Interviewer: Let's put both chains on the table first. The target is the Peptidase M48 domain-containing protein from Hoeflea sp. EC-HK425, possibly just one domain of it: MLFDACDAWGLSVDQGCDIFPMMGDINENALATICDSNKVIVYDRQLSSKLGYEGAQAVMSHELGHLLCNHLATTTETTAESHNEEFEADRFAGATMRLMGFTREATLSYLPLLTEQPSLSHPGSDERAAELLEGWDVPGSGLRCLIR
The binder we start from is a 93-residue minibinder: KLSFEELKKEFLEEFFQKGFEFIEKWEKKGKITKKDTRRLKRLLIAAIIGVDNDNFDLADVKKRSKKLSKNGQKLIFELIDILLEYVEELKKQ

This is the structural model for those sequences.
Amino acid sequence: MLFDACDAWGLSVDQGCDIFPMMGDINENALATICDSNKVIVYDRQLSSKLGYEGAQAVMSHELGHLLCNHLATTTETTAESHNEEFEADRFAGATMRLMGFTREATLSYLPLLTEQPSLSHPGSDERAAELLEGWDVPGSGLRCLIR
Amino acid sequence: KLSFEELKKEFLEEFFQKGFEFIEKWEKKGKITKKDTRRLKRLLIAAIIGVDNDNFDLADVKKRSKKLSKNGQKLIFELIDILLEYVEELKKQ
Repeated sequence: MLFDACDAWGLSVDQGCDIFPMMGDINENALATICDSNKVIVYDRQLSSKLGYEGAQAVMSHELGHLLCNHLATTTETTAESHNEEFEADRFAGATMRLMGFTREATLSYLPLLTEQPSLSHPGSDERAAELLEGWDVPGSGLRCLIR
Repeated sequence: KLSFEELKKEFLEEFFQKGFEFIEKWEKKGKITKKDTRRLKRLLIAAIIGVDNDNFDLADVKKRSKKLSKNGQKLIFELIDILLEYVEELKKQ
């Protein structure tokens, strides 16, 4: 999943895919993080069982987006900044799913399973769906994580 | 006015989007294979990243393009010509 997403963009380990996938107990979810100066995506063993293959791929692509967009290097100060980081990761995930050949519907399939109300750190599922589809419909909108 | 870097980023996003659409259109018309399509998208991305980092490597593109069909090679080099021409125009500003 992670390395398939990197491969869709042509990213080798030396070109930004120096990322360690780690299995952990993370409540049927996944999380991008920095551990001992290493880029890591922690994923739950149950992720694919909960979300299906397509949903798990979308979530892994979203977490990859956080690492490639360098969201973990800074701390956001406002709700709008935190939501914008999530939107950037959603556009990247949508573009990644398009490059991998997933359908528009498969790309959206996981959001109802993770739906939460908007919070200080996370936008609501309707806003995320719109950005995910922007990335899928217009893969150029997801490219920004790769160009600085 | 936008800086050189901001103008370059806007161009690269639009260029990728148009190149992506053009590659998919050729696949749907049967002019290139699914393998060509995947390789073309990856070469296009590599070229864009190279331009963004001021590290574009034409020799690498030529080497990797040899795996493409004749139509695929024609397509990638036409896209590269457009990319490099625009970058040159942008530097004059």
Where on the target does it sit?

Designer: On a surface built mostly from helices. The target's D7, A8 and W9 form one patch, R98 and L99 a second, and the stretch from D137 to R148, the end of the chain shown, a third. Two binder helices cover it. On helix 1, F16 lies against the target's W9, P139, G140 and L143, while F20 covers R98, L99 and P139. Around them, K9 reaches I147 and R148, E13 forms a salt bridge with R144, Q17 meets V138 and G140, and E24 pairs with R98. On helix 2, R38 and R42 both form salt bridges with D7, I45 rests on W9, and D52 touches I147.

Interviewer: How far can we trust what follows?

Designer: The structures are computed, and so is every verdict on binding, which rests on how a structure prediction model judged the interface; nothing here is measured. Each mutant is compared with the working design. If it is predicted to be better, all its edits stay; otherwise the working design stands.

Interviewer: First mutant: F16→M on helix 1 plus R42→A on helix 2. Is binding preserved, improved or reduced?

Designer: Reduced, by a wide margin, in the prediction. F16 covers W9, P139, G140 and L143 on the target, and R42 holds D7 through a salt bridge. The model can't place this mutant with confidence, so its new contacts are unknown. Alanine has no charge to offer D7, and methionine is greasy but not aromatic. Either loss could matter, and the pair can't be separated.

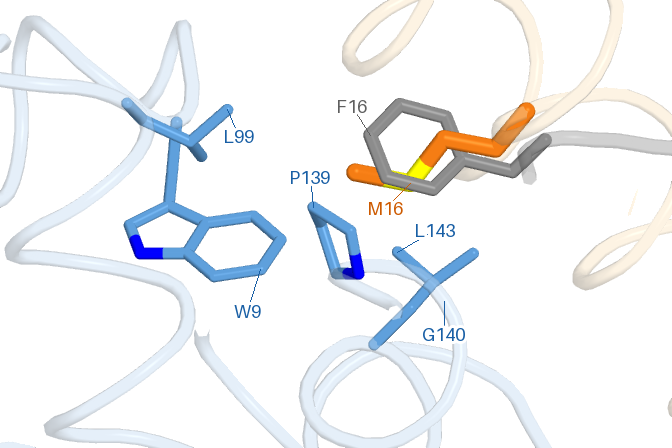
F16→M beside the target's W9, L99, P139, G140 and L143, with the old side chain in gray, the new one in orange and the target in blue. These views use one predicted model apiece and draw its polar contacts as dashes; the description keeps to bonds found in a majority of the models.

Interviewer: Next, E13→W plus F16→Y, neighbors one turn apart on helix 1. How does that change affinity?

Designer: It probably lowers it, and the predicted drop is large. E13 gives up its salt bridge with the target's R144, since tryptophan carries no charge. At 16 the ring survives but gains a polar hydroxyl, which may suit the nonpolar surface of W9, P139 and L143 poorly. Again the model settles on no reliable pose, so neither edit can be blamed alone.

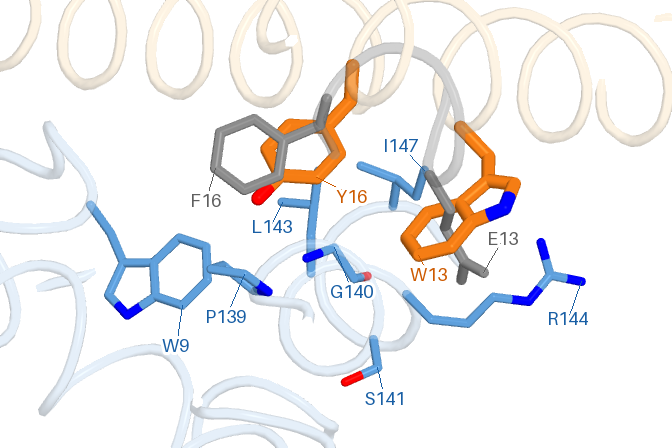
E13→W and F16→Y, drawn with the target's W9, P139, G140, L143, R144 and I147.

Interviewer: Claim: K9→I plus F20→Y makes a better binder than the working design. Agree?

Designer: Disagree; it is predicted to bind worse. K9 starts out against I147 and R148, with an H-bond to the backbone of R148. Isoleucine can't make that bond from its side chain, and it touches R144 instead. Y20 keeps F20's contacts with R98, L99 and P139 and even adds an H-bond to R98. So the contacts point towards position 9 as the weak spot, but only as an inference.

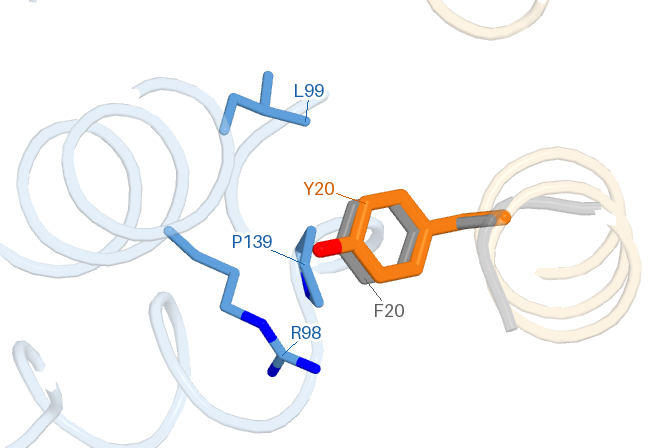
F20→Y next to the target's R98, L99 and P139.

Interviewer: Two tryptophans now, at opposite ends of the helix 1 contact: K9→W plus E24→W. Preserved, improved or reduced?

Designer: Reduced, and the predicted loss is large. W9 of the binder does well on paper: it covers the target's R144, I147 and R148 and makes an H-bond to the backbone of I147. The other end looks poorer. E24 had a salt bridge with the target's R98, and the tryptophan there finds no lasting partner. Losing that charge pair is a likely contributor, though the mutant doesn't test it alone.

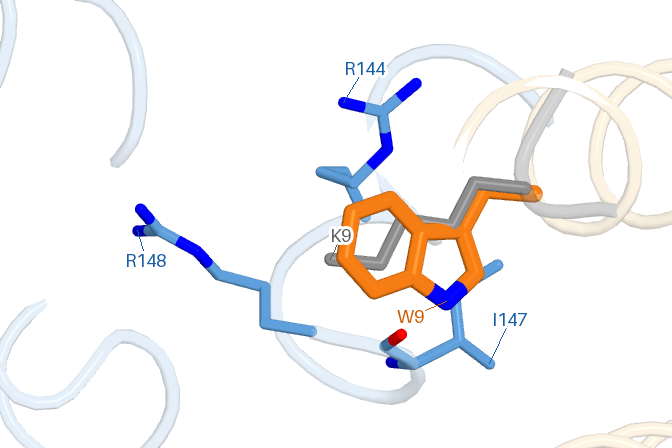
K9→W at the end of the target chain, with R144, I147 and R148.

Interviewer: K9→R plus F16→R next. What happens to affinity?

Designer: It probably falls, and by a lot. K9→R keeps the positive charge. F16→R is the drastic edit, swapping an aromatic ring for a charged chain where the target offers W9, P139 and L143. Burying charge against such a nonpolar surface is usually costly, which may explain the result. No trustworthy pose comes out, so the actual contacts of either arginine can't be described.

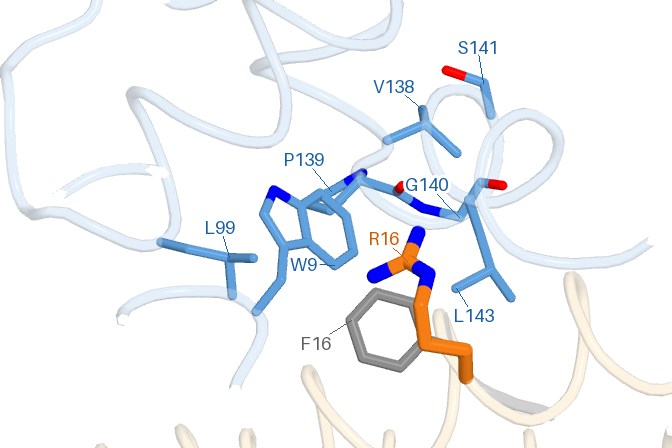
F16→R laid onto the earlier design's pose, near the target's W9, L99, V138, P139, G140 and L143.

Interviewer: Claim: E13→D plus F16→Y beats the working design. Agree or disagree?

Designer: Disagree; the prediction makes it much worse. Aspartate keeps the negative charge that E13 uses to pair with the target's R144, but on a shorter side chain, so it may not reach as well. Tyrosine at 16 once more brings a hydroxyl to the place where F16 meets W9, P139, G140 and L143. The model gives no dependable placement, which leaves the share of each edit open.

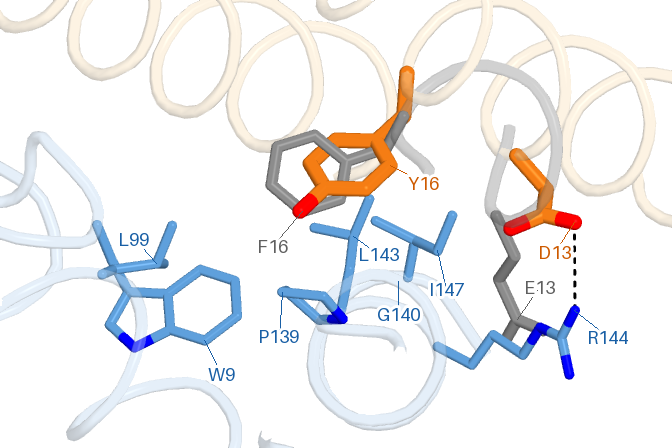
E13→D and F16→Y, shown with the target's W9, L99, P139, G140, L143, R144 and I147.

Interviewer: K9→M plus L12→W. L12 is on helix 1 too, at the margin of the contact. Is binding preserved, improved or reduced?

Designer: Reduced, according to the prediction, though not drastically. M9 holds on to I147 and picks up R144, but it loses R148 altogether, including the H-bond to its backbone, which methionine's nonpolar side chain can't replace. L12 only grazed L143 and I147, and the larger tryptophan sits firmly on I147. That extra contact evidently doesn't rescue the mutant.

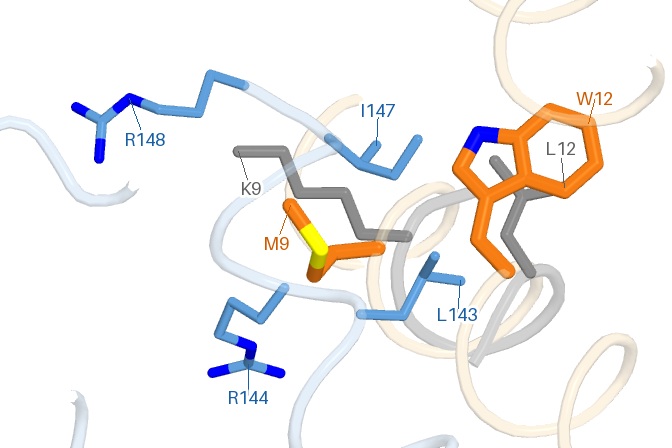
K9→M and L12→W around the target's L143, R144, I147 and R148.

Interviewer: F16→L plus F20→V trims both phenylalanines. How does affinity change?

Designer: It probably drops sharply. Both new residues are nonpolar, so polarity isn't the issue; size and aromatic character are what go missing. F16 had W9, P139, G140 and L143 to cover, and F20 had R98, L99 and P139. Smaller side chains probably cover less of that surface. With no confident pose to inspect, that stays a guess, and the mutant can't say which phenylalanine matters more.

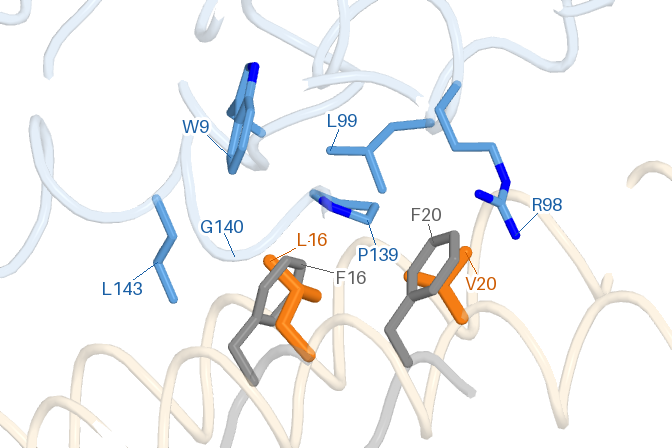
F16→L and F20→V facing the target's W9, R98, L99, P139, G140 and L143.

Interviewer: Claim: E13→S plus F20→L is a better binder than the working design.

Designer: Disagree; it is predicted to be worse. Serine has no charge, so the salt bridge with R144 goes, and S13 rests on the target's G140 instead. L20 keeps L99 and P139 but lets go of R98. The neighbors shift as well: F16 gains L99 and loses G140, and Q17 loses its H-bond to the backbone of G140. The missing charge pair is a reasonable suspect, but not a proven one.

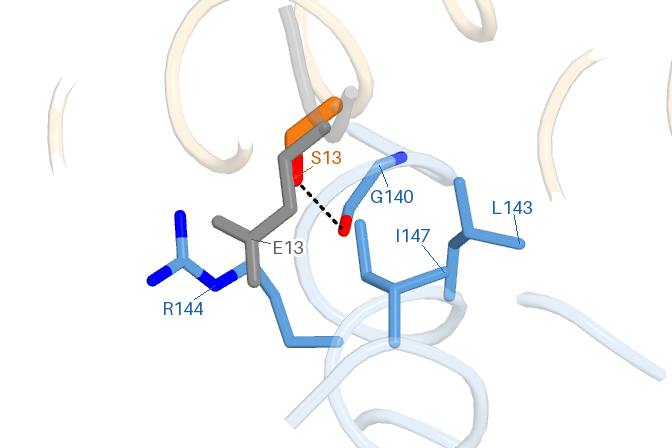
E13→S with the target's G140, L143, R144 and I147.

Interviewer: Now F20→V on helix 1 plus D52→H on helix 2. Preserved, improved or reduced?

Designer: Improved, in the prediction, so V20 and H52 both enter the working design. V20 merely brushes R98 and L99, less than F20 did. H52 keeps D52's contact with I147 and adds H-bonds to the backbone of I147 and R148, which may be what pays. Elsewhere K41 gains an H-bond to the backbone of L99, and F16 trades G140 for L99. K9 loses its hold on R148 but stays on I147. The edits came together, so the credit is shared.

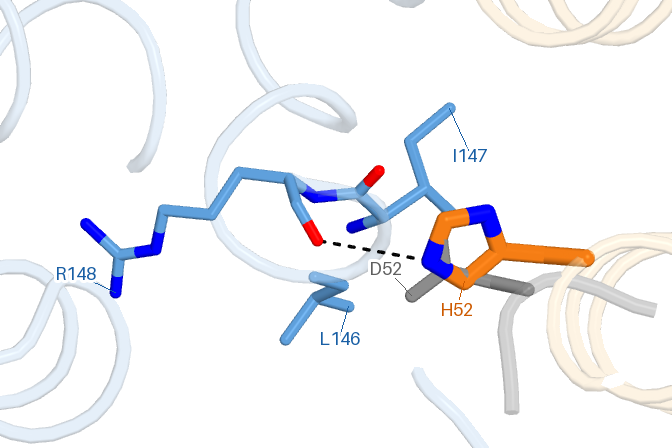
D52→H by the target's L146, I147 and R148.

Interviewer: On that new working design, K9→L plus F16→H. What does it do to affinity?

Designer: It probably lowers it, heavily. The contact list hardly explains why. L9 still sits on I147, and H16 still touches W9, L99, P139 and L143, exactly the residues F16 touches. V20 even gains L99, while R42 loses G10. One inference is that histidine, though aromatic, is too polar for this greasy spot; the loss of lysine's charge at 9 may add to it.

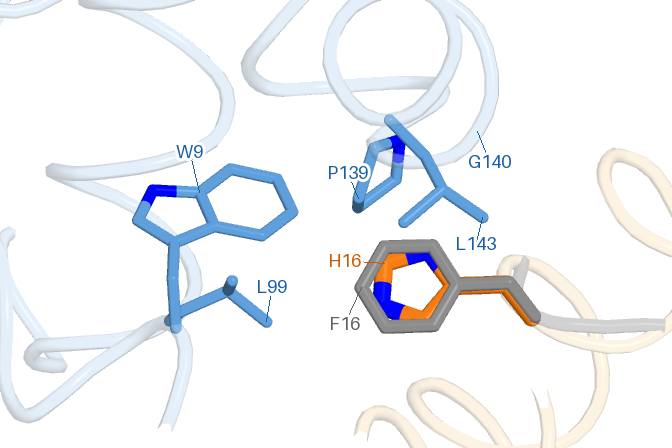
F16→H among the target's W9, L99, P139, G140 and L143.

Interviewer: E13→K, with I48→G on helix 2. Claim: it's the better binder.

Designer: Disagree; the model expects it to bind far worse. E13 now touches G140 as well as R144 and keeps its salt bridge with R144. Lysine reverses the charge, so two positive groups would face each other. I48 has only slight contact with L143 and I147, and glycine removes its side chain entirely, which can also loosen a helix. The pose is too uncertain to show which matters.

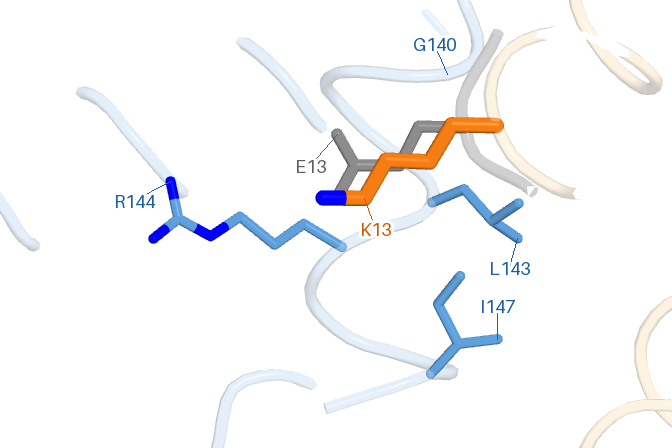
E13→K, drawn with the target's G140, L143, R144 and I147.

Interviewer: Q17→L plus K41→E, one on each helix. Preserved, improved or reduced?

Designer: Preserved, as far as the prediction can tell, so the working design stays put. L17 keeps V138 but drops P139. E41 still rests on L99 without K41's H-bond to its backbone. In return, R38 makes an H-bond to the backbone of L99 and R42 one to the backbone of D7, though R42 gives up its packing on D7 and G10. Gains and losses seem roughly to cancel.

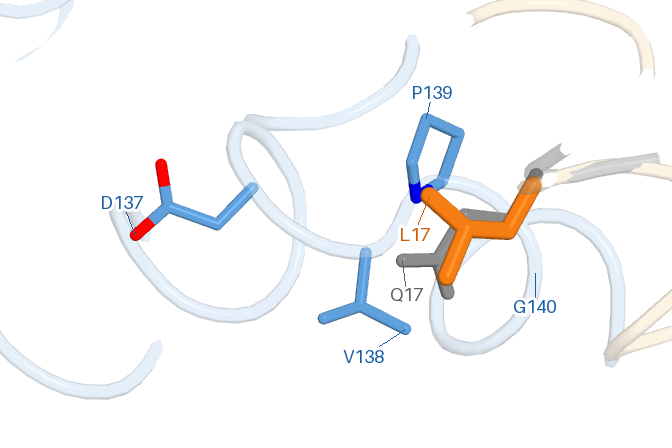
Q17→L alongside the target's D137, V138, P139 and G140.

Interviewer: F16→Q plus E24→Y, then. How does affinity respond?

Designer: It probably suffers badly. F16 covers W9, L99, P139 and L143, and glutamine offers them a polar, nonaromatic chain. E24 packs on R98 and forms a salt bridge with it; tyrosine has no negative charge to keep that bridge. Both swaps look unfavorable on simple chemistry, but the model commits to no pose, so their separate costs are unknown.

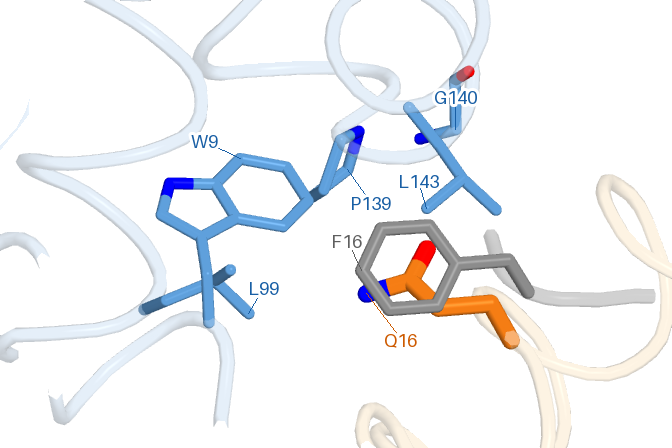
F16→Q near the target's W9, L99, P139, G140 and L143.

Interviewer: E13→K again, this time with E21→D. Claim: better than the working design?

Designer: Disagree; it is predicted to be worse. K13 stays on G140 but loses R144, both the packing and the salt bridge, as expected when like charges meet. E21 had only grazed R98, and D21 forms a salt bridge with it. That gain doesn't make up the difference. K9 also loses its contact with I147.

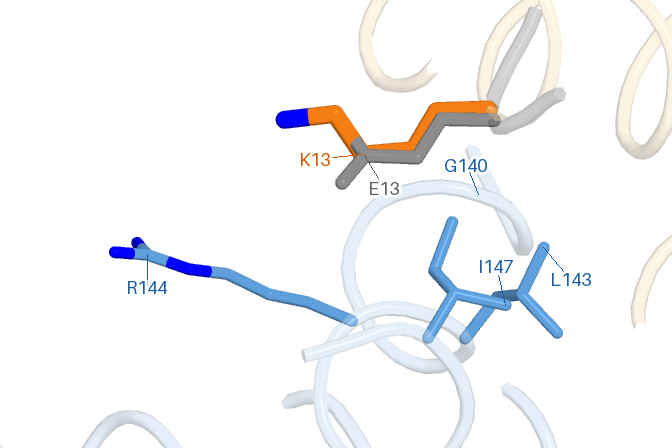
E13→K by the target's G140, L143, R144 and I147.

Interviewer: Q17→T on helix 1 plus R38→I on helix 2. Is binding preserved, improved or reduced?

Designer: Improved, by prediction, and T17 and I38 join the working design. T17 keeps Q17's contacts with V138 and P139 and adds an H-bond to the backbone of G140, a plausible source of the gain. R38 had already lost any steady contact in the working design, and I38 makes none either. Nearby, R42 now forms an H-bond to the backbone of D7 but leaves G10, while K9 swaps I147 for R148. The pair was tested only together.

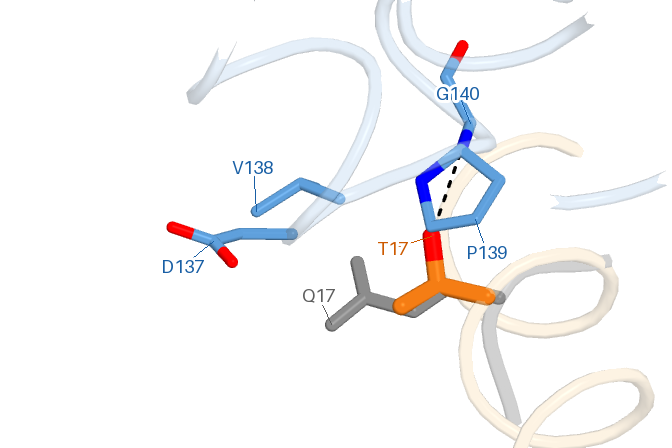
Q17→T with the target's D137, V138, P139 and G140.

Interviewer: And R42→A plus I48→D, both on helix 2. What does that do to affinity?

Designer: It probably lowers it. R42's H-bond to the backbone of D7 disappears, because alanine's side chain can't form one, and A42 has no steady contact with the target. Position 48 barely meets L143 either way, so the contacts point more towards 42. Still, a charged aspartate beside a leucine may not be harmless.

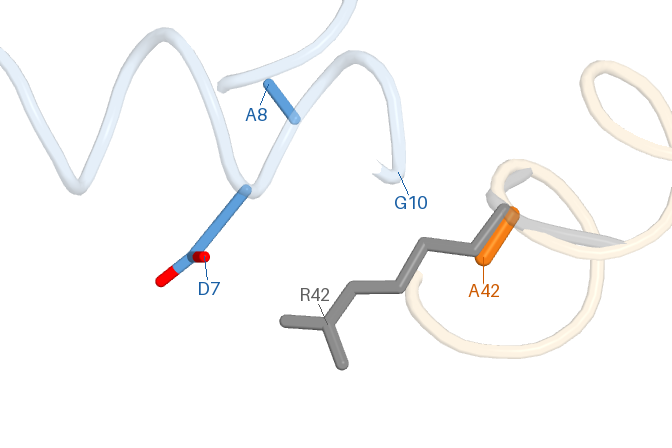
R42→A next to the target's D7, A8 and G10.

Interviewer: So which design comes out on top?

Designer: The one carrying Q17→T, F20→V, R38→I and D52→H. It is predicted to bind far better than the starting design, with a confidently modelled interface: KLSFEELKKEFLEEFFTKGVEFIEKWEKKGKITKKDTIRLKRLLIAAIIGVHNDNFDLADVKKRSKKLSKNGQKLIFELIDILLEYVEELKKQ

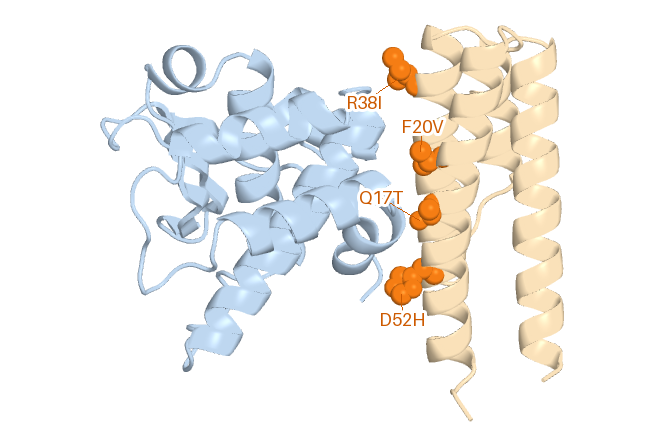
The whole final complex, with the target in pale blue, the binder in pale orange and the side chains that differ from the start as orange spheres.

Interviewer: What does this target want from a binder, then?

Designer: The predictions favor a nonpolar aromatic at 16, against W9, L99, P139 and L143. Methionine, leucine, tyrosine, histidine, glutamine and arginine all came with large predicted losses, though always beside a second edit. At 13 they favor glutamate, facing R144; tryptophan, serine, lysine and even aspartate sat in weaker mutants. Glutamate also looks right at 24, opposite R98, where both aromatic swaps fared badly in company.

Interviewer: And the rest?

Designer: Keep lysine at 9, by the end of the chain; every replacement was in a losing pair. Keep arginine at 42 for D7, and avoid alanine there. A small polar side chain suits 17, where threonine reaches the backbone of G140, and histidine suits 52, bonding to the backbone of I147 and R148. Position 20 is less clear: valine appears in both a winning and a losing pair, so a large ring isn't essential there. Above all, avoid putting polar groups against the W9 patch or positive charge against R144. These are leanings drawn from paired edits, and whether any of these designs really binds remains unknown.